The target is a polyketide cyclase/dehydrase from Actinomycetes.

Target sequence: MAAPLIEESIEINASADDVWAVISDLRRMGEWSPQCKKMFMLGGPVAVGTRTVNINRQGLKVWPTTAKVIRVSPGTELAFRIGENRTVWSYTIEPSTNGVRVTERREAANGTTTWISSFFVDKLLGGNDDFEAELKAGMAETLGKIKQAAESAATNAA

Starting minibinder sequence: SNLTPEQRAELDRLQDAKVAALQKSFTAKVQKVMDDDSLSVKQKAKLIDQLIDLFMEGAQAIIDEFNAY

In silico complex, binder last:
Amino acid sequence: MAAPLIEESIEINASADDVWAVISDLRRMGEWSPQCKKMFMLGGPVAVGTRTVNINRQGLKVWPTTAKVIRVSPGTELAFRIGENRTVWSYTIEPSTNGVRVTERREAANGTTTWISSFFVDKLLGGNDDFEAELKAGMAETLGKIKQAAESAATNAA
Amino acid sequence: SNLTPEQRAELDRLQDAKVAALQKSFTAKVQKVMDDDSLSVKQKAKLIDQLIDLFMEGAQAIIDEFNAY
């Protein structure tokens, strides 16, 4: 049975607009994600239908992926689907006491998570359960760096 | 901007084909490095870093070719 959802959340002391500016520039994902080395946006600013090509790394594991943006609600939600494994990654921004709460989610479609099964022909690490724990930890790291960038942008604009 | 929707769709298909070829070439080169038993883990990591740089250069070149606007 595939893991249907992995999620992490963080409180960010910045406006929804400042957080959106950080998250929606997908070209910067490599600054936040320990596994994403770079995302390249193909053909324009982020919108529904925007395509990307990505290169990912964890240790000696390297894998290119493609994505298509499937939902955009400025200041509220960005979602994209990975073409190779059909998983959906999303960022939601909700009001919170001192700014916003941002949640990063990875959703497996149709009960089949494929980031482990379709991607990892990995002779160096053998276990699969540890990869989802590491993915969840990497998502928390991503959110922490997004927080730092968004709060720094808010301070500089103030 | 000067492209019809049909022309834009055709350019997107051509761009996607170049991206797919880049992914296939990169994956094959990474597999060759990982299968080379004469390389240490550190040597493999260094070669993979170089392959990643080449992938990134290739991806940017594809973007530059098709972002003429």

All structures and effects described here come from computation, with nothing measured in an experiment.

The first candidate puts isoleucine in place of the binder's Thr27, and the predicted effect is negative. On helix 1, threonine only grazes the target's Pro64, while isoleucine rests against both Pro64 and Phe120. The added hydrophobic contact does not explain the loss, and the starting design remains the baseline, the best design so far.

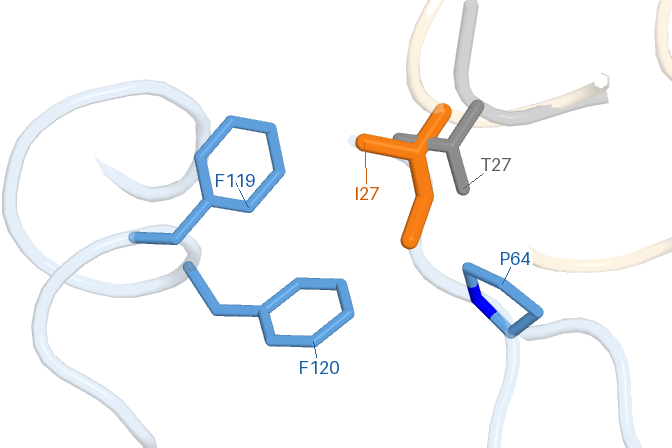
Isoleucine (new side chain, orange) in place of Thr27 (old side chain, gray), with the target's Pro64, Phe119 and Phe120 in blue. Only one of the repeated predictions is pictured each time, with dashes for its possible hydrogen bonds; a bond that most other predictions lack is treated as absent in the text.

Valine in place of Ile63, on the binder's helix 2, is predicted to diminish binding. Both side chains meet the target's Phe40 and Leu42, and the binder's Gln60 gains a contact with Phe40. Valine is one carbon smaller, so it may cover this hydrophobic patch less fully. Isoleucine stays.

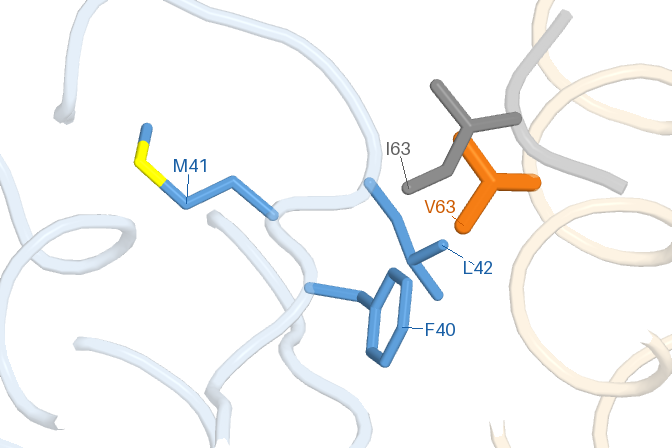
Valine in place of Ile63, beside the target's Phe40, Met41 and Leu42.

Glutamate in place of Asp12 and tryptophan in place of Phe26, both on helix 1, are together predicted to be very damaging. In the baseline, Asp12 forms a salt bridge with the target's Arg51, and Phe26 nestles among the target's Ile55, Val62 and Pro64. The candidate cannot be placed reliably on the target. Tryptophan may be too bulky, though the longer acid could also be responsible.

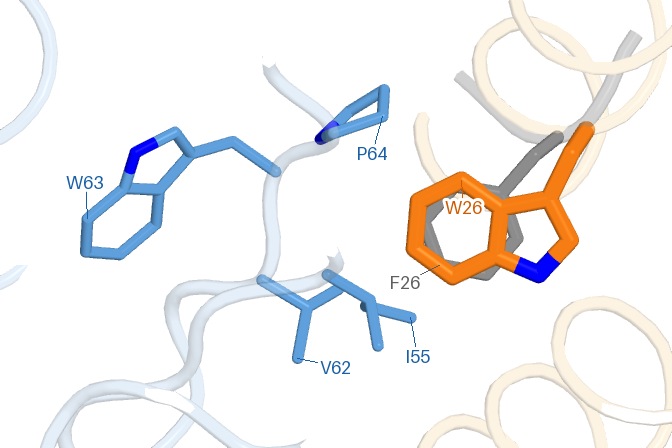
Tryptophan in place of Phe26, with the target's Ile55, Val62, Trp63 and Pro64.

Glutamine in place of Val30, paired with leucine in place of Ile52, is predicted to be tolerated. On helix 1, glutamine keeps valine's contact with the target's Val62 and adds a hydrogen bond to its backbone. On helix 2, leucine retains the target's Ile55 but loses Arg57 and Val62. Gain and loss may cancel, and neither mutation is kept.

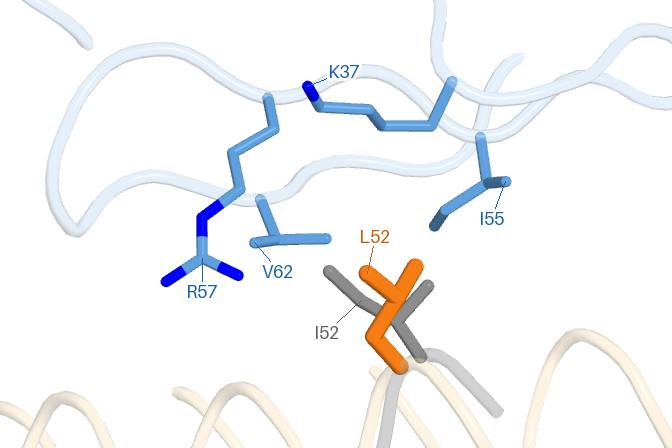
Leucine in place of Ile52, near the target's Lys37, Ile55, Arg57 and Val62.

With leucine in place of Val41 on helix 2, the predicted effect is positive. Either side chain only brushes the target's Leu60, so the contacts offer no clear reason. Leucine generally suits a helix better than valine does and may steady the binder's fold. This candidate becomes the baseline.

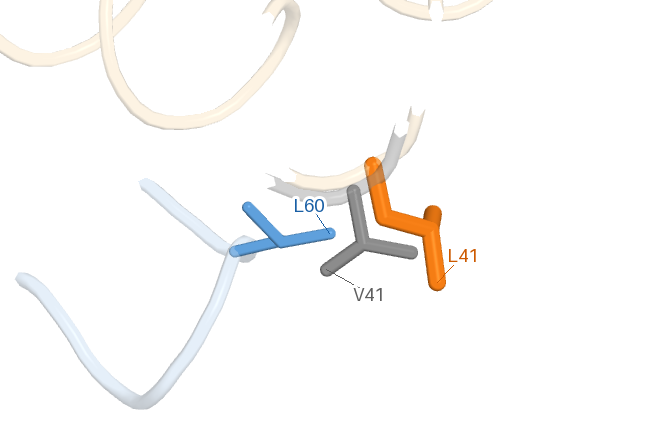
Leucine in place of Val41, next to the target's Leu60.

The next candidate has glutamate in place of Asp49 and alanine in place of Phe55, and is predicted to diminish binding sharply. On the baseline's helix 2, Asp49 pairs with the target's Arg57, while Phe55 covers the target's Val53, Ile55 and Pro64. No dependable bound structure emerges after the change. Removing the ring probably leaves a hollow, but the two effects cannot be separated.

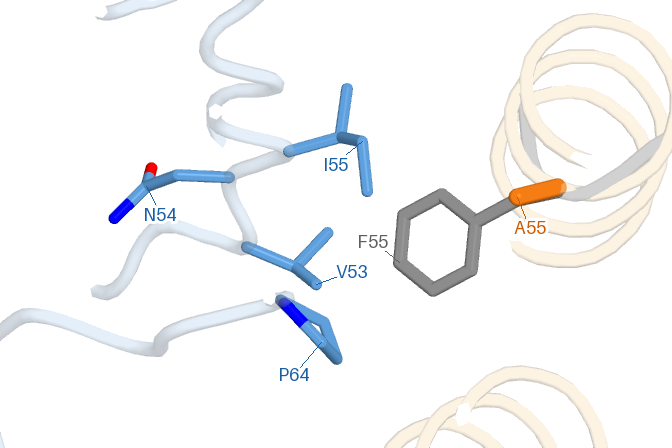
Alanine in place of Phe55, overlaid on the baseline's pose, with the target's Val53, Asn54, Ile55 and Pro64.

Leucine in place of Asp16 on helix 1 is predicted to be highly damaging. The aspartate lies against the target's Arg51 and forms a salt bridge with it, whereas leucine leaves the binder's placement uncertain. Because this mutation comes alone, it suggests that the charge pair is an important anchor.

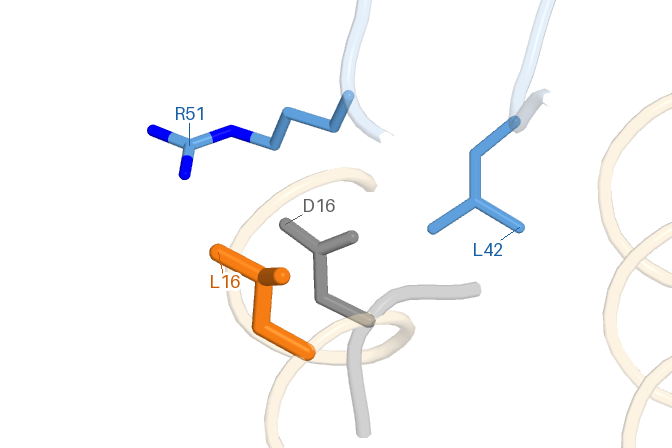
Leucine in place of Asp16, alongside the target's Leu42 and Arg51.

For leucine in place of Asp12 together with threonine in place of Asp16, the predicted effect is strongly negative. Both aspartates form salt bridges with the target's Arg51, and without them no convincing complex is modelled. Neither replacement can balance arginine's positive charge, although losing Asp16 alone might account for the result.

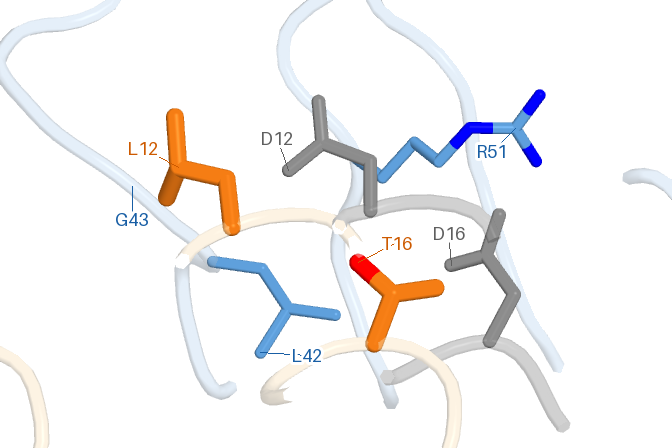
Threonine in place of Asp16 and leucine in place of Asp12, with the target's Leu42, Gly43 and Arg51.

Isoleucine in place of Thr27 returns with tryptophan in place of Ala45, and the pair is predicted to diminish binding greatly. In the baseline, Thr27 skims the target's Pro64, and Ala45 on helix 2 lightly touches the target's Arg57 and Leu60. The candidate's own contacts are too uncertain to read, but tryptophan may need more room than this spot offers.

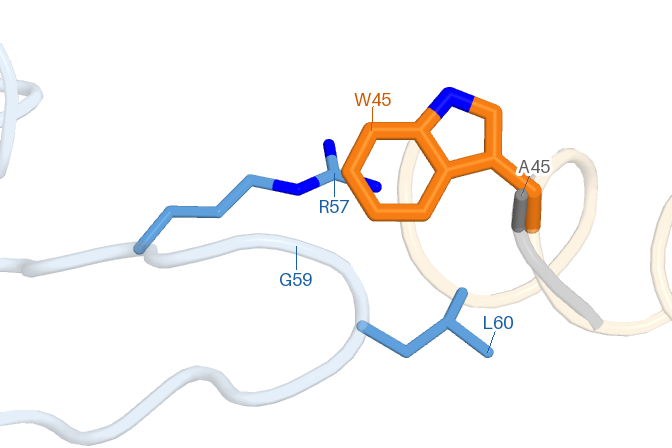
Tryptophan in place of Ala45, superimposed on the baseline's pose, with the target's Arg57, Gly59 and Leu60.

Combining isoleucine in place of Met56 with leucine in place of Tyr69 is predicted to be advantageous. On helix 2, isoleucine preserves methionine's contacts with the target's Lys38 and Phe40 and also reaches Ile55. Position 69, at the binder's tail, makes no lasting contact in either form. A snugger fit at 56 is plausible, though neither mutation is tested alone. Both enter the baseline.

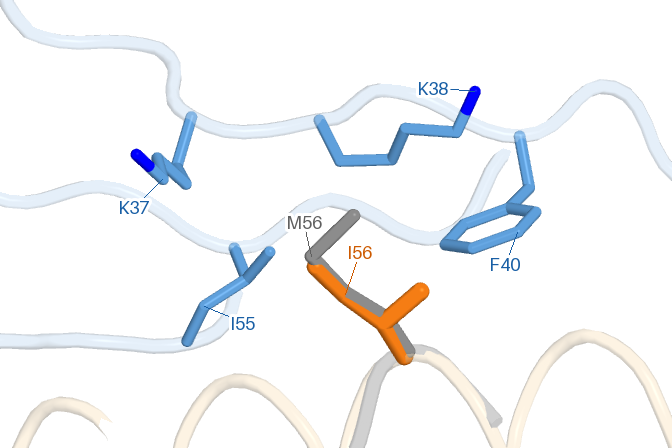
Isoleucine in place of Met56, among the target's Lys37, Lys38, Phe40 and Ile55.

Methionine in place of Phe55 has a large negative predicted effect. Where the ring spans the target's Val53, Ile55 and Pro64, methionine reaches only Ile55. The binder's Phe26 loses its contact with that same target residue, while the binder's Ile52 picks up the target's Lys37. Hydrophobic character alone seems insufficient here, and the broad, rigid ring probably matters.

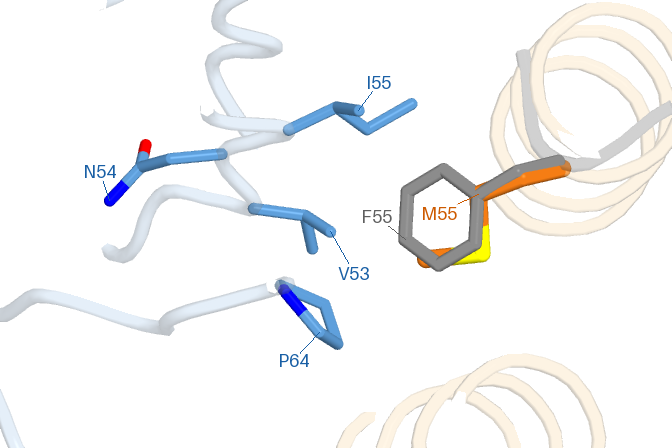
Methionine in place of Phe55, facing the target's Val53, Asn54, Ile55 and Pro64.

A candidate with isoleucine in place of Thr27 and glutamate in place of Met34, both on helix 1, is predicted to be severely damaging. Isoleucine makes firmer contact with the target's Pro64, but glutamate nearly loses methionine's contact with the target's Leu60. A charged group is a poor partner for leucine, which may explain why the pair fares worse than Ile27 does alone.

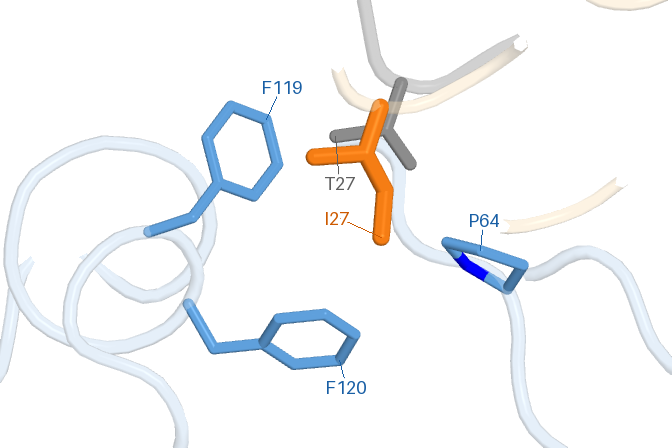
Isoleucine in place of Thr27, near the target's Pro64, Phe119 and Phe120.

Lysine in place of Gly58 on helix 2 is predicted to diminish binding. Neither residue engages the target consistently, so the contacts leave this result unexplained. Glycine is retained, even though lysine usually favors a helix more.

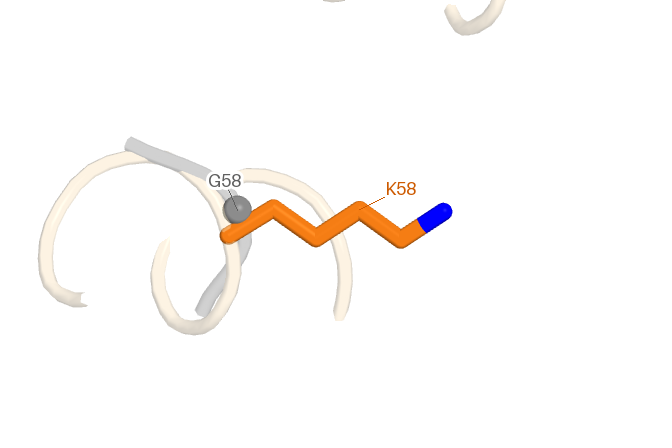
Lysine in place of Gly58, with no target residue close enough to show.

Isoleucine in place of Val30 and tyrosine in place of Ala45 are together predicted to be very damaging. Tyrosine settles against the target's Gly59 and Leu60, and the binder's Leu41 meets Leu60 more fully. However, position 30 lets go of the target's Val62, and the binder's Ile52 loses the target's Ile55. The ring may nudge the binder away from these central contacts, though isoleucine could share the blame.

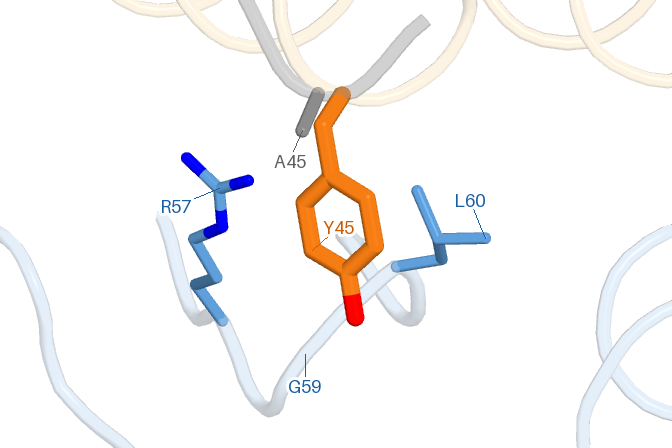
Tyrosine in place of Ala45, beside the target's Arg57, Gly59 and Leu60.

With arginine in place of Glu10 plus alanine in place of Leu51, the predicted effect is negative. These positions, on helices 1 and 2 respectively, have no stable contact with the target before or after. The cause may lie in the binder's overall charge or internal packing, and the baseline stands.

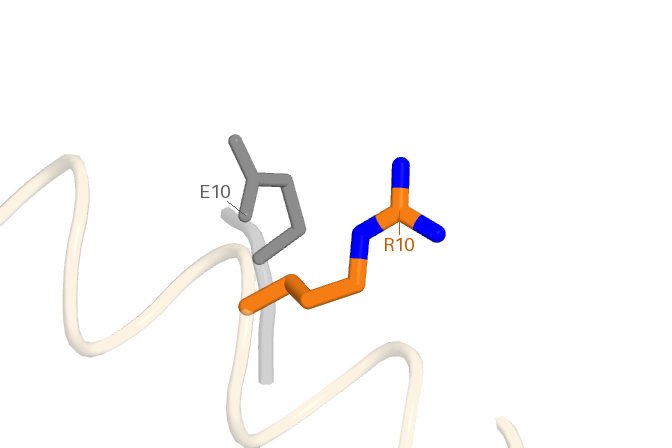
Arginine in place of Glu10, with no target residue near enough to draw.

Asparagine in place of Leu41 and leucine in place of Asp49 are jointly predicted to diminish binding steeply. The baseline's Leu41 only grazes the target's Leu60, but Asp49 makes a salt bridge with the target's Arg57 that leucine cannot reproduce. No trustworthy binding arrangement is found. Both candidates that alter Asp49 fare badly, though each carries another mutation that could be responsible.

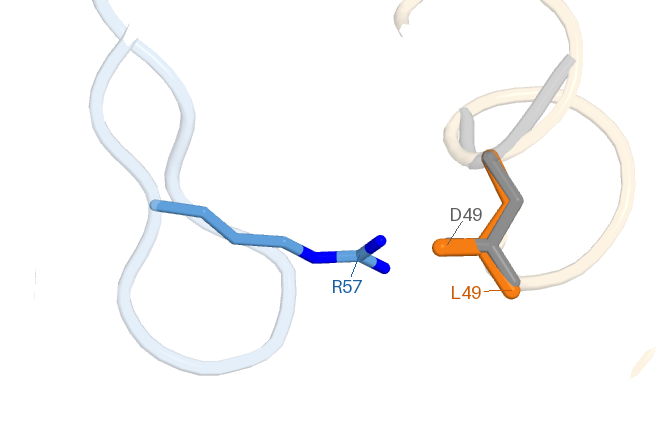
Leucine in place of Asp49, laid over the baseline's pose, with the target's Arg57.

Phenylalanine in place of Gln15, along with isoleucine in place of Thr27, is predicted to boost binding. On helix 1, glutamine touches the target's Leu42 and hydrogen bonds to Arg51. The ring gives up that bond but lies across Leu42, Arg51 and Val53, while isoleucine meets the target's Pro64 and Phe119. Elsewhere, the binder's Phe66 reaches the target's Leu42, and the binder's Asn67 hydrogen bonds to the backbone of the target's Gly43. The binder's Asp12 and Asp16 no longer press against Arg51, though Asp16 keeps its salt bridge. Since Ile27 alone is unfavorable in the starting design, phenylalanine may drive the gain, but it is never tested separately. Both mutations join the baseline.

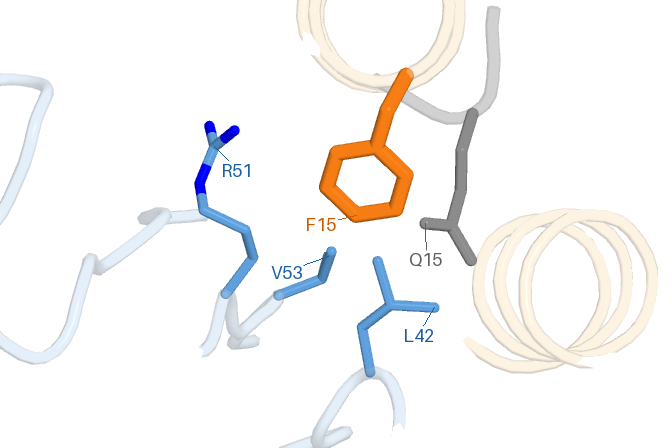
Phenylalanine in place of Gln15, with the target's Leu42, Arg51 and Val53.

Glutamate in place of Gln7 with serine in place of Ala45 is predicted to be tolerated. Position 7, on helix 1, has no regular target partner either way. In this baseline, Ala45 hydrogen bonds to the target's Arg57 through backbone atoms, and serine also bonds to that arginine. One small residue seems to serve as well as the other, and neither mutation is carried forward.

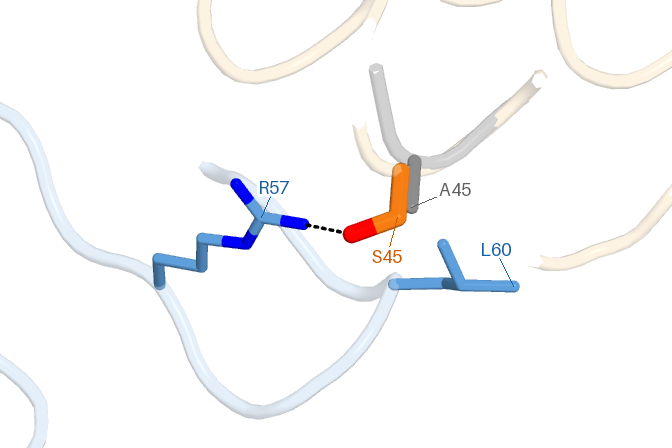
Serine in place of Ala45, near the target's Arg57 and Leu60.

The best design overall carries Phe15, Ile27, Leu41, Ile56 and Leu69. Its interface is modelled with confidence, and it is predicted to bind far better than the starting design.

Final minibinder sequence: SNLTPEQRAELDRLFDAKVAALQKSFIAKVQKVMDDDSLSLKQKAKLIDQLIDLFIEGAQAIIDEFNAL

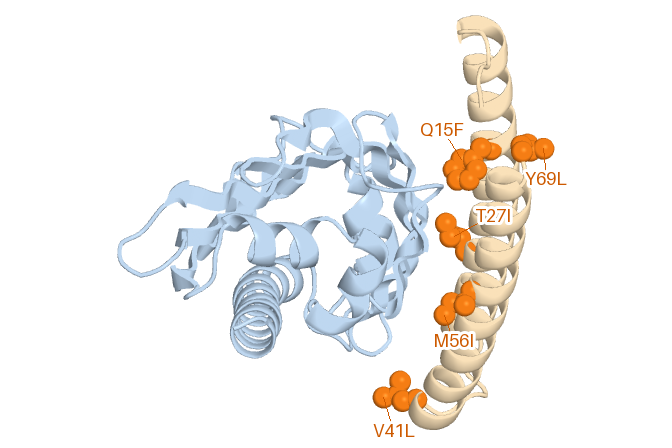
The whole final complex, with the target in pale blue, the binder in pale orange and the side chains that differ from the start as orange spheres.

The predictions favor a binder that covers the target's hydrophobic strand surface and pairs acids with its two arginines. At the center, the binder's Phe26, Ile52 and Phe55 together cover the target's Val53, Ile55, Val62 and Pro64, with the clearest case for a ring at binder position 55. Isoleucines at 56 and 63 suit the target's Phe40, and Met34 suits its Leu60. Phenylalanine at 15 extends the hydrophobic face, and isoleucine at 27 is favored only alongside it. The binder's Asp16 should keep its salt bridge to the target's Arg51, and Asp49 probably its bridge to Arg57.

The predictions argue against trading those acids for uncharged residues or shrinking the side chains at binder positions 55 and 63. More tentatively, because the mutations come in pairs, they disfavor tryptophan at 26, an acid at 34 and large aromatics at 45, where a small side chain appears to fit best.